User: The target is large ribosomal subunit protein uL23m, from Oomycota.

Target sequence: MVWNRLKFPNMAITFMGKNARTRLRDNQYVFRVEPNYTKHEIKEYLTKVYNLPVVKVNTMNYEGKFKRAFRGKYVYKEKDFKKAIVTVKE

Starting nanobody, numbered sequentially along the chain: QVKLEESGGGLVQAGGSLRLSCAASGRTDSLFQMGWFRQTPGKERELVAAIILVFGVTHYADSVKGRFTISRDNAKSTVYLQMNSLKPEDTAVYYCAAIDRTLRVDYWGPGTQVTVSS

Predicted complex (target, then binder):
């Protein structure tokens, strides 16, 4: 169930917080989204759905890693994703 | 995983005030948003107020704006609902709810009764 009642399609988005691998300013946070969303769509979604005071969004695409499961019987590829560094107004 | 427990409900006269508390326990660092829903018999739960824990950004139903205030204490993993100028229409079971960082998994408390008499 979506808590906010906006009509936008649910963007598959995950809040990562302050990703330890990325050097972030105090007003910057990391989200993960599907690669097909643009930084402008991400900004609009976070602003309108969550009322976040987004100043800008920087994005980078990442290829999903190959992994082994069940003692190496299966190999699968994790989904590709886009990392969004979201700068919010202080 | 995450357990939610409400307190502070009860009987109050119209025009009065109550403060609800919701304490989260377990993997509370996985939570993105917490809030309050309410339900009257025969109706669906409606969102009353919500807060995004990291940012402190709040949202209110139109019916409670100006009268209710949601707040959080991240150190205690607790959210509060200050309910002022209560009306008989506010009578309902109030449920604390939380949603995790994936925005797909939610948790619910058992609910607390709020009754506003005329």
């Amino acid at each position: 169930m979506v808590w906010n009642r906006l009509k936008f399609p649910n963007m598959a988005i995950t809040f990562m917080g302050k990703n330890a691998r990325t050097r972030l300013r105090d007003n910057q946070y990391v989200f993960r989204v599907e690669p097909n969303y643009t930084k402008h769509e991400i900004k609009e979604y976070l602003t309108k759905v969550y009322n976040l005071p987004v100043v800008k969004v920087n994005t980078m695409n990442y290829e999903g890693k190959f992994k082994r499961a069940f003692r190496g019987k299966y190999v699968y590829k994790e989904k590709d994703f886009k990392k969004a560094i979201v700068t919010v107004k202080e | 995983q995450v357990k939610l427990e409400e307190s502070g409900g009860g009987l109050v006269q119209a025009g009065g005030s109550l403060r609800l508390s919701c304490a989260a326990s377990g993997r509370t660092d996985s939570l993105f948003q917490m809030g309050w829903f309410r339900q009257t018999p025969g109706k669906e739960r409606e969102l009353v107020a919500a807060i995004i824990l990291v940012f402190g950004v709040t949202h209110y139903a139109d019916s409670v704006k100006g009268r209710f205030t949601i707040s959080r204490d991240n150190a205690k993993s607790t959210v509060y609902l200050q309910m002022n100028s209560l009306k008989p229409e506010d009578t309902a079971v109030y449920y604390c709810a939380a949603i995790d960082r994936t925005l797909r998994v939610d948790y619910w408390g058992p609910g607390t009764q709020v009754t506003v008499s005329s």

All structures and binding outcomes here come from computation rather than measurement. Would you expect mutating the binder's Arg101 to Lys to destabilise the complex?

Model: Yes, the complex is likely destabilised, so the starting design remains the template. In CDR3, both residues pack against target Phe15 and form a backbone-to-backbone hydrogen bond with it. Elsewhere, binder Val57 trades target Asn51 for Pro53, while binder His59 engages Asn51. These contacts do not clearly explain the decline, but keeping the positive charge is evidently not enough.

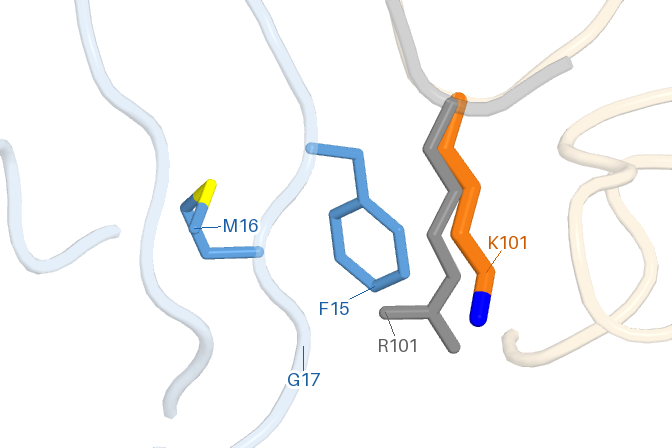
Arg101 to Lys, with the old side chain in gray, the new one in orange, and target Phe15, Met16 and Gly17 in blue. Dashes in these pictures mark polar contacts in a single prediction; the text follows the consensus of the predictions, so the two can differ.

User: Does His59 to Gln reduce binding to the target?

Model: No, it increases predicted binding. His59, in CDR2, only grazes target Asn51. Glutamine rests against that residue and hydrogen bonds to the backbone of target Val49. Its flexible amide probably reaches a partner that the stiffer histidine ring does not. This variant becomes the template.

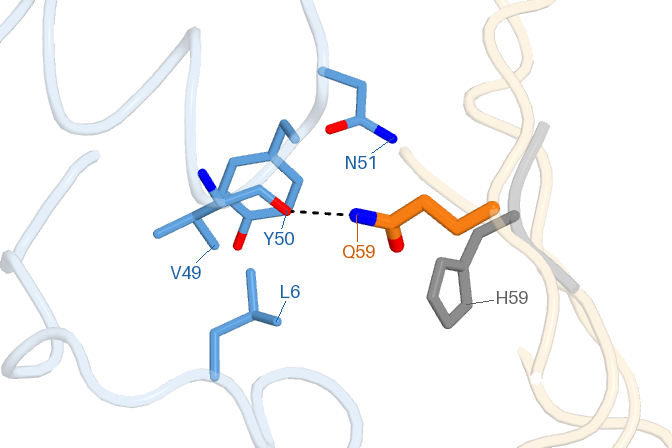
His59 to Gln, with target Val49, Tyr50 and Asn51.

User: Should I expect Phe32 to Met to boost binding?

Model: No, expect a steep decline. Phe32, in CDR1, lies against target Phe15 and Tyr50, bridging a strand and a helix. With methionine, the binder has no reliably predicted placement. Methionine is also hydrophobic, so the missing feature may be a flat ring that fits these aromatic neighbours.

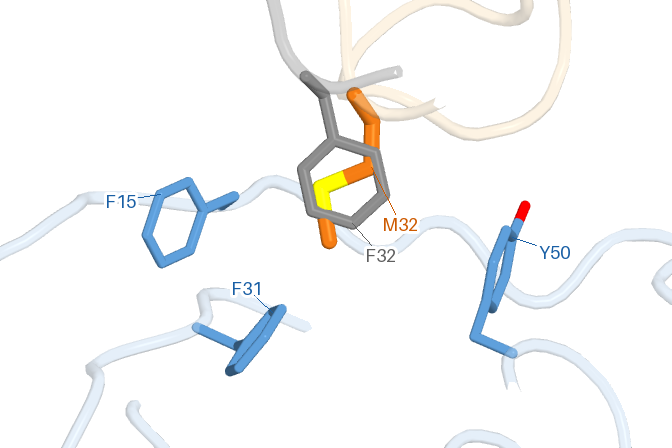
Phe32 to Met, with target Phe15, Phe31 and Tyr50.

User: Can I order Ala97 to Met without worrying about losing binding?

Model: No, binding likely drops. Ala97, in CDR3, sits against target Trp3, whereas methionine merely brushes target Met1. Binder Gln33 also loses Trp3. Binder Leu47 picks up that ring, and the backbone of binder Leu103 gains a hydrogen bond to target Arg5, but these do not compensate. A small residue at 97 probably leaves Trp3 room to settle.

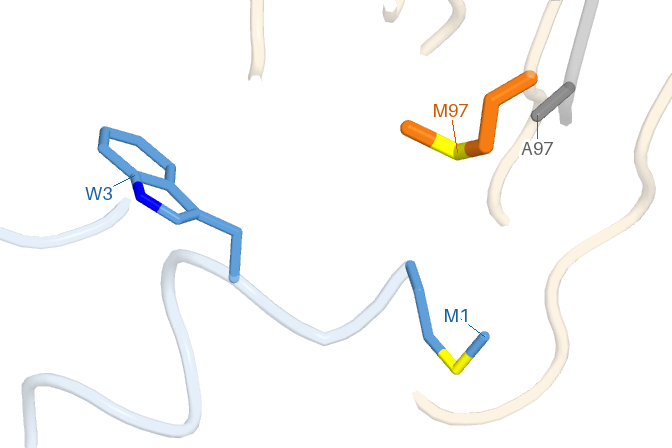
Ala97 to Met, with target Met1 and Trp3.

User: Would you expect Val54 to Phe to destabilise the complex?

Model: Yes, the complex is predicted to be less stable. Either residue at this CDR2 position contacts target Phe15 and Tyr29, but with the larger one, neighbouring binder Phe55 loses target Val88. The added ring finds no new partner and may nudge its neighbour out of place.

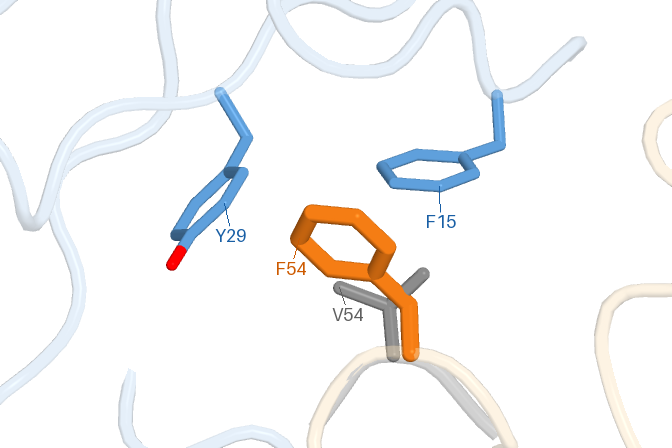
Val54 to Phe, with target Phe15 and Tyr29.

User: Does Thr102 to Val reduce binding?

Model: Yes, it greatly reduces predicted binding. Thr102, in CDR3, only skims target Ile13 and Thr14. Valine makes no consistent contact, and the binder shifts on the target. The two side chains are similar in shape, so the threonine hydroxyl may help hold the loop's conformation, although the contacts do not establish this.

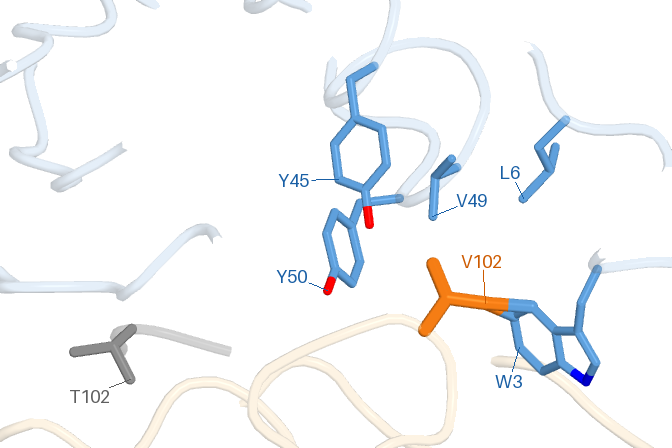
Thr102 to Val, with the template overlaid on the variant's pose beside target Trp3, Tyr45, Val49 and Tyr50.

User: Should I expect Phe32 to Tyr to strengthen binding?

Model: No, expect a large loss. Phenylalanine packs against target Phe15 and Tyr50, while the tyrosine variant cannot be placed with confidence. A ring alone is therefore insufficient. The added hydroxyl may crowd the site or be buried without a hydrogen-bond partner.

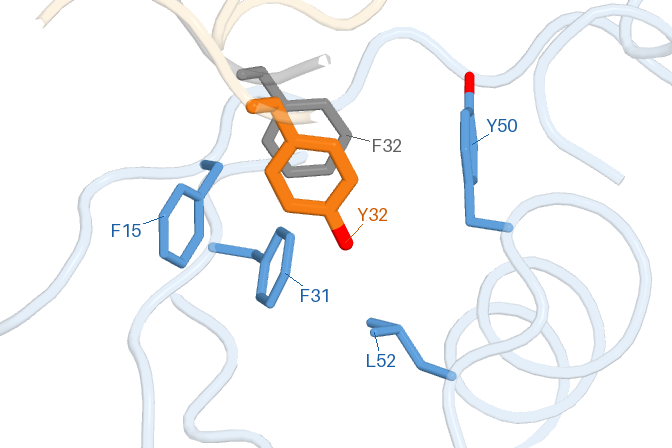
Phe32 to Tyr, with target Phe15, Phe31, Tyr50 and Leu52.

User: Can I order Ala98 to Ile without risking binding?

Model: No, binding likely drops sharply. Ala98, in CDR3, has only marginal contact with target Trp3, yet isoleucine leaves the binding arrangement uncertain. That faint contact hardly explains the result. A bulky, branched side chain may disturb the binder's own packing at the base of the loop.

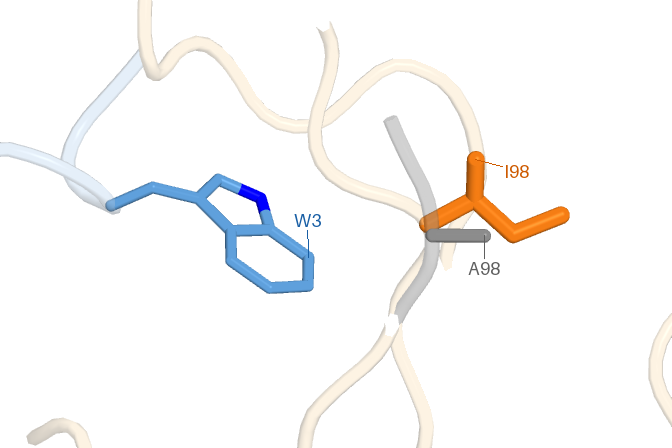
Ala98 to Ile, overlaid on the template's pose beside target Trp3.

User: Would you expect Ala50 to Ile to destabilise the complex?

Model: No, complex stability likely stays about the same. Alanine and isoleucine at this CDR2 position both touch target Trp3. There seems to be room for extra bulk here, but no reward for it. The template keeps alanine.

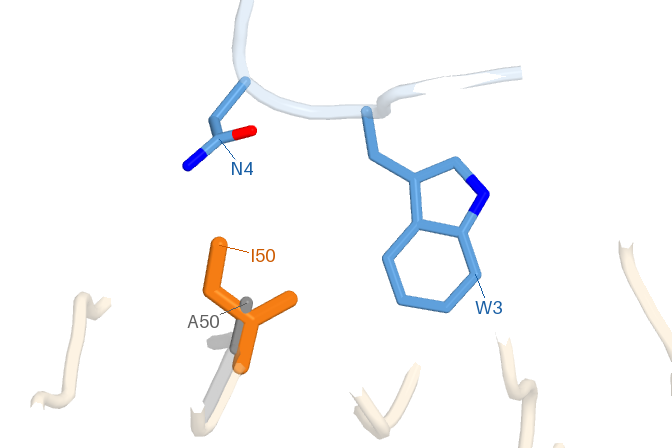
Ala50 to Ile, with target Trp3 and Asn4.

User: Does Ala98 to Trp reduce binding to the target?

Model: Yes, predicted binding falls a long way. Alanine's glancing contact with target Trp3 gives way to a complex with no dependable geometry. Since both an aliphatic and an aromatic replacement fare badly, size is the likely problem at position 98.

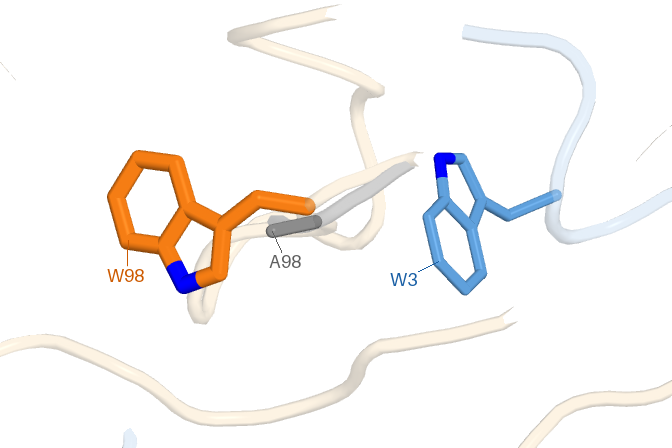
Ala98 to Trp, overlaid on the template's pose beside target Trp3.

User: Should I expect Gln59 to Trp to boost binding?

Model: No, expect a decline. Tryptophan gives up glutamine's hydrogen bond to the backbone of target Val49 and scarcely reaches target Asn51, much like the original histidine. This suggests that a well-placed polar group matters more here than a large surface.

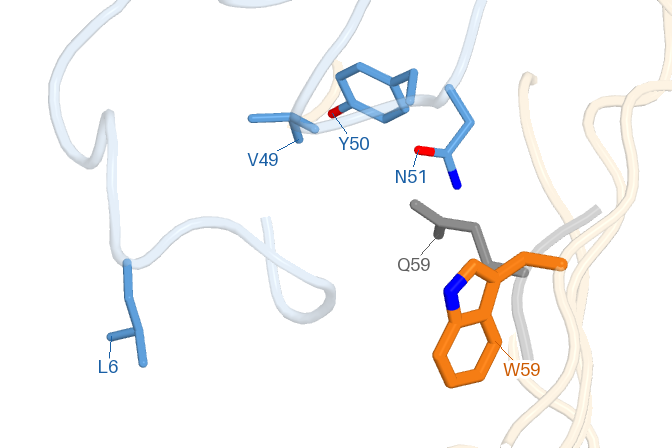
Gln59 to Trp, with target Val49, Tyr50 and Asn51.

User: Can I order Phe32 to Asn without worrying about losing binding?

Model: No, binding likely suffers badly. Phenylalanine nestles against target Phe15 and Tyr50, but no convincing bound arrangement emerges with asparagine. A short polar amide probably neither fills the space nor suits its aromatic surroundings.

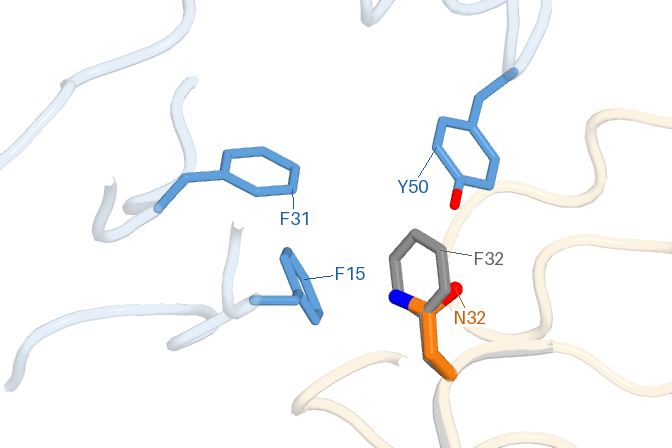
Phe32 to Asn, overlaid on the template's pose beside target Phe15, Phe31 and Tyr50.

User: Would you expect Ile99 to Met to destabilise the complex?

Model: No, the complex is likely stabilised. Ile99, in CDR3, packs against target Trp3. Methionine keeps that contact and also reaches target Arg5. Its longer, unbranched side chain may follow the target's N-terminal segment more easily. This variant, carrying Gln59 and Met99, becomes the template.

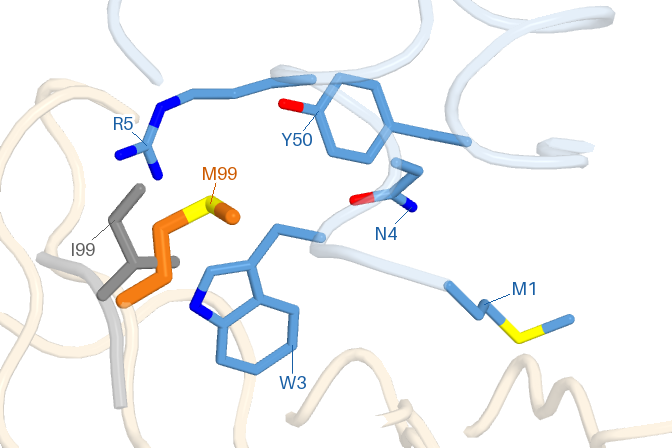
Ile99 to Met, with target Trp3, Asn4 and Arg5.

User: Does Leu103 to Val reduce binding?

Model: Yes, a large reduction is predicted. In the template, CDR3 residue Leu103 leans on target Tyr50, and its backbone hydrogen bonds to target Arg5. Valine loses both interactions and contacts target Ile13 instead, while binder Phe37 loses target Val2. Being shorter and branched closer to the backbone, valine may reseat the loop.

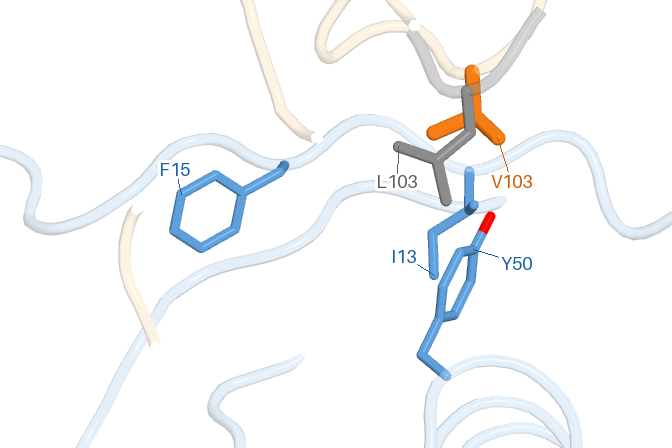
Leu103 to Val, with target Ile13, Phe15 and Tyr50.

User: Should I expect Phe32 to Met to boost binding in this template?

Model: No, expect a severe decline again. Phe32 now contacts target Phe31 as well as Phe15 and Tyr50, whereas the methionine variant has no trustworthy placement. Having Met99 in the binder apparently does not make up for removing the ring from this aromatic cluster.

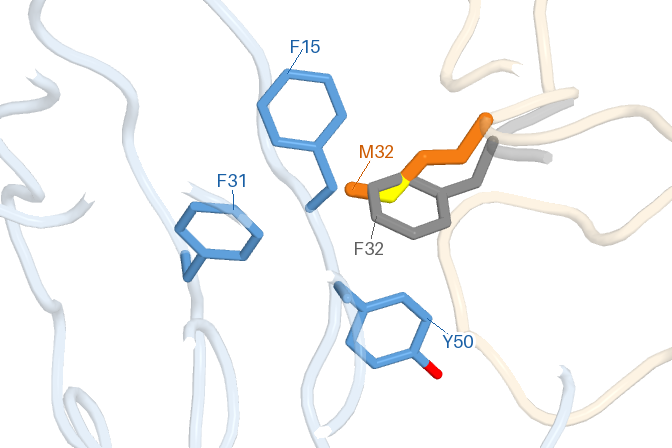
Phe32 to Met, with target Phe15, Phe31 and Tyr50.

User: Can I order Phe32 to Tyr in this template without losing binding?

Model: No, binding likely drops steeply. Phenylalanine fits against target Phe15, Phe31 and Tyr50, but with tyrosine the binder's position is again unresolved. The same result in both templates supports the inference that this site cannot accommodate the hydroxyl.

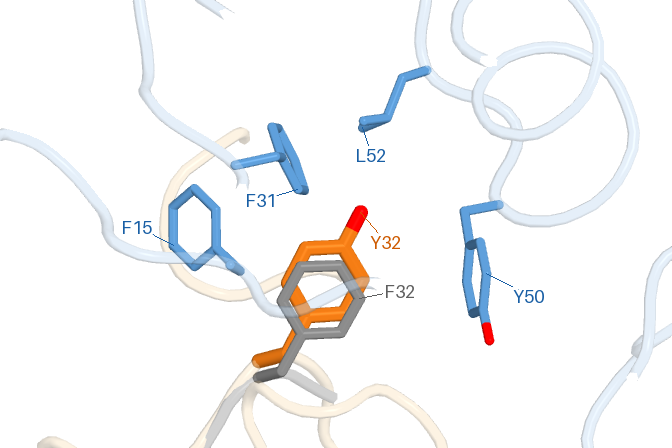
Phe32 to Tyr, with target Phe15, Phe31, Tyr50 and Leu52.

User: Would you expect Arg101 to Leu to destabilise the complex?

Model: Yes, the complex is likely much less stable. Arginine packs against target Phe15 and pairs with its backbone, while leucine yields no reliable binding geometry. Leucine could in principle make the same backbone bond, so its branched shape or lack of a polar tip may be responsible, though the cause is uncertain.

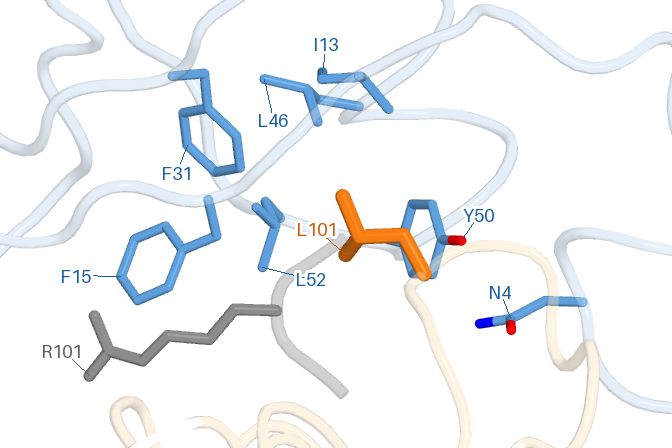
Arg101 to Leu, overlaid on the template's pose beside target Ile13, Phe15, Phe31 and Tyr50.

User: Does Gln33 to Glu reduce binding to the target?

Model: Yes, it is expected to reduce it. Gln33, in CDR1, rests on target Trp3. Glutamate keeps that contact and adds target Tyr50, so lost packing is not the explanation. The two side chains have nearly the same shape, which points to the cost of partly burying a negative charge beside aromatic rings.

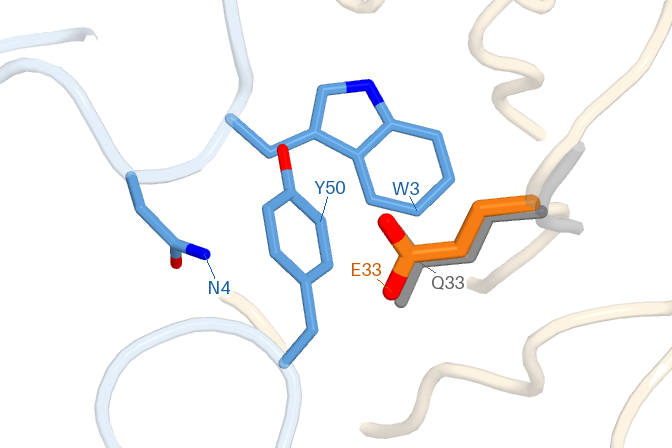
Gln33 to Glu, with target Trp3, Asn4 and Tyr50.

User: Should I expect Arg101 to Ser to boost binding?

Model: No, expect it to weaken. Serine preserves the backbone hydrogen bond with target Phe15 but loses arginine's packing against it. New contacts from binder Phe37 and Trp108 to target Met1 do not make up the difference. With lysine and leucine also worse, arginine's particular combination of length and a flat, charged tip may be what suits this position.

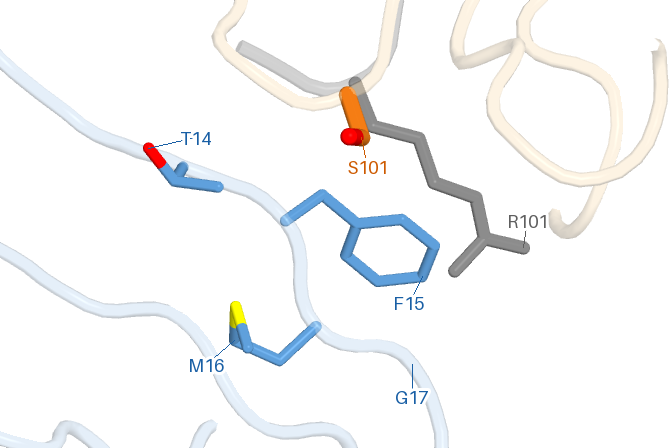
Arg101 to Ser, with target Thr14, Phe15, Met16 and Gly17.

User: Which design comes out best overall?

Model: It is the template carrying His59 to Gln and Ile99 to Met. It is predicted to bind far better than the starting nanobody, with moderate confidence in the modelled interface.

Its sequence is: QVKLEESGGGLVQAGGSLRLSCAASGRTDSLFQMGWFRQTPGKERELVAAIILVFGVTQYADSVKGRFTISRDNAKSTVYLQMNSLKPEDTAVYYCAAMDRTLRVDYWGPGTQVTVSS

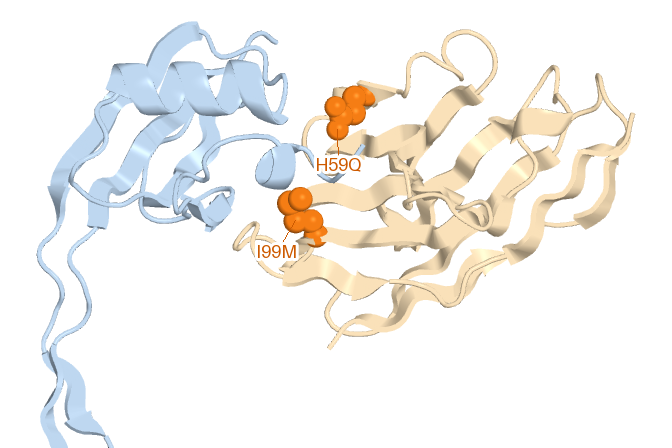
The whole final complex, with the target in pale blue, the binder in pale orange, and the mutated side chains Gln59 and Met99 as orange spheres.

User: What does this target want from a binder?

Model: The predictions favour closely fitted hydrophobic packing in two areas. One is the aromatic surface around target Phe15, Phe31 and Tyr50. Binder Phe32 contacts all three and does far better than methionine, tyrosine or asparagine. Binder Leu103 also covers Tyr50 and is strongly preferred to valine. Binder Ile52, Val54, Phe55 and Val57 extend the patch across target Tyr29, Leu52 and Val88. Of those four, only position 54 is varied, and compact valine beats phenylalanine.

The other area is the target's N-terminal segment, where binder Gln33, Phe37, Ala97 and Met99 surround target Trp3. Here the predictions prefer a neutral amide at 33, a small side chain at 97 and a flexible hydrophobic one at 99 that also reaches target Arg5.

Polar contacts frame this packing. Binder Asp106 hydrogen bonds to target Trp3 and forms a salt bridge with target Arg5, while binder Leu47 and Arg101 pair with the backbones of target Met1 and Phe15, respectively. Arginine is preferred at 101 and threonine at 102. Glutamine is favoured at 59, although the bond it makes to target Val49 when introduced is not among the final model's main contacts.

The predictions argue against adding bulk at binder positions 54, 59, 97 or 98, placing a negative charge at 33, or shortening Leu103. They also disfavour seemingly conservative swaps at Phe32, Arg101 and Thr102, where a similar size or charge is not enough to preserve modelled binding.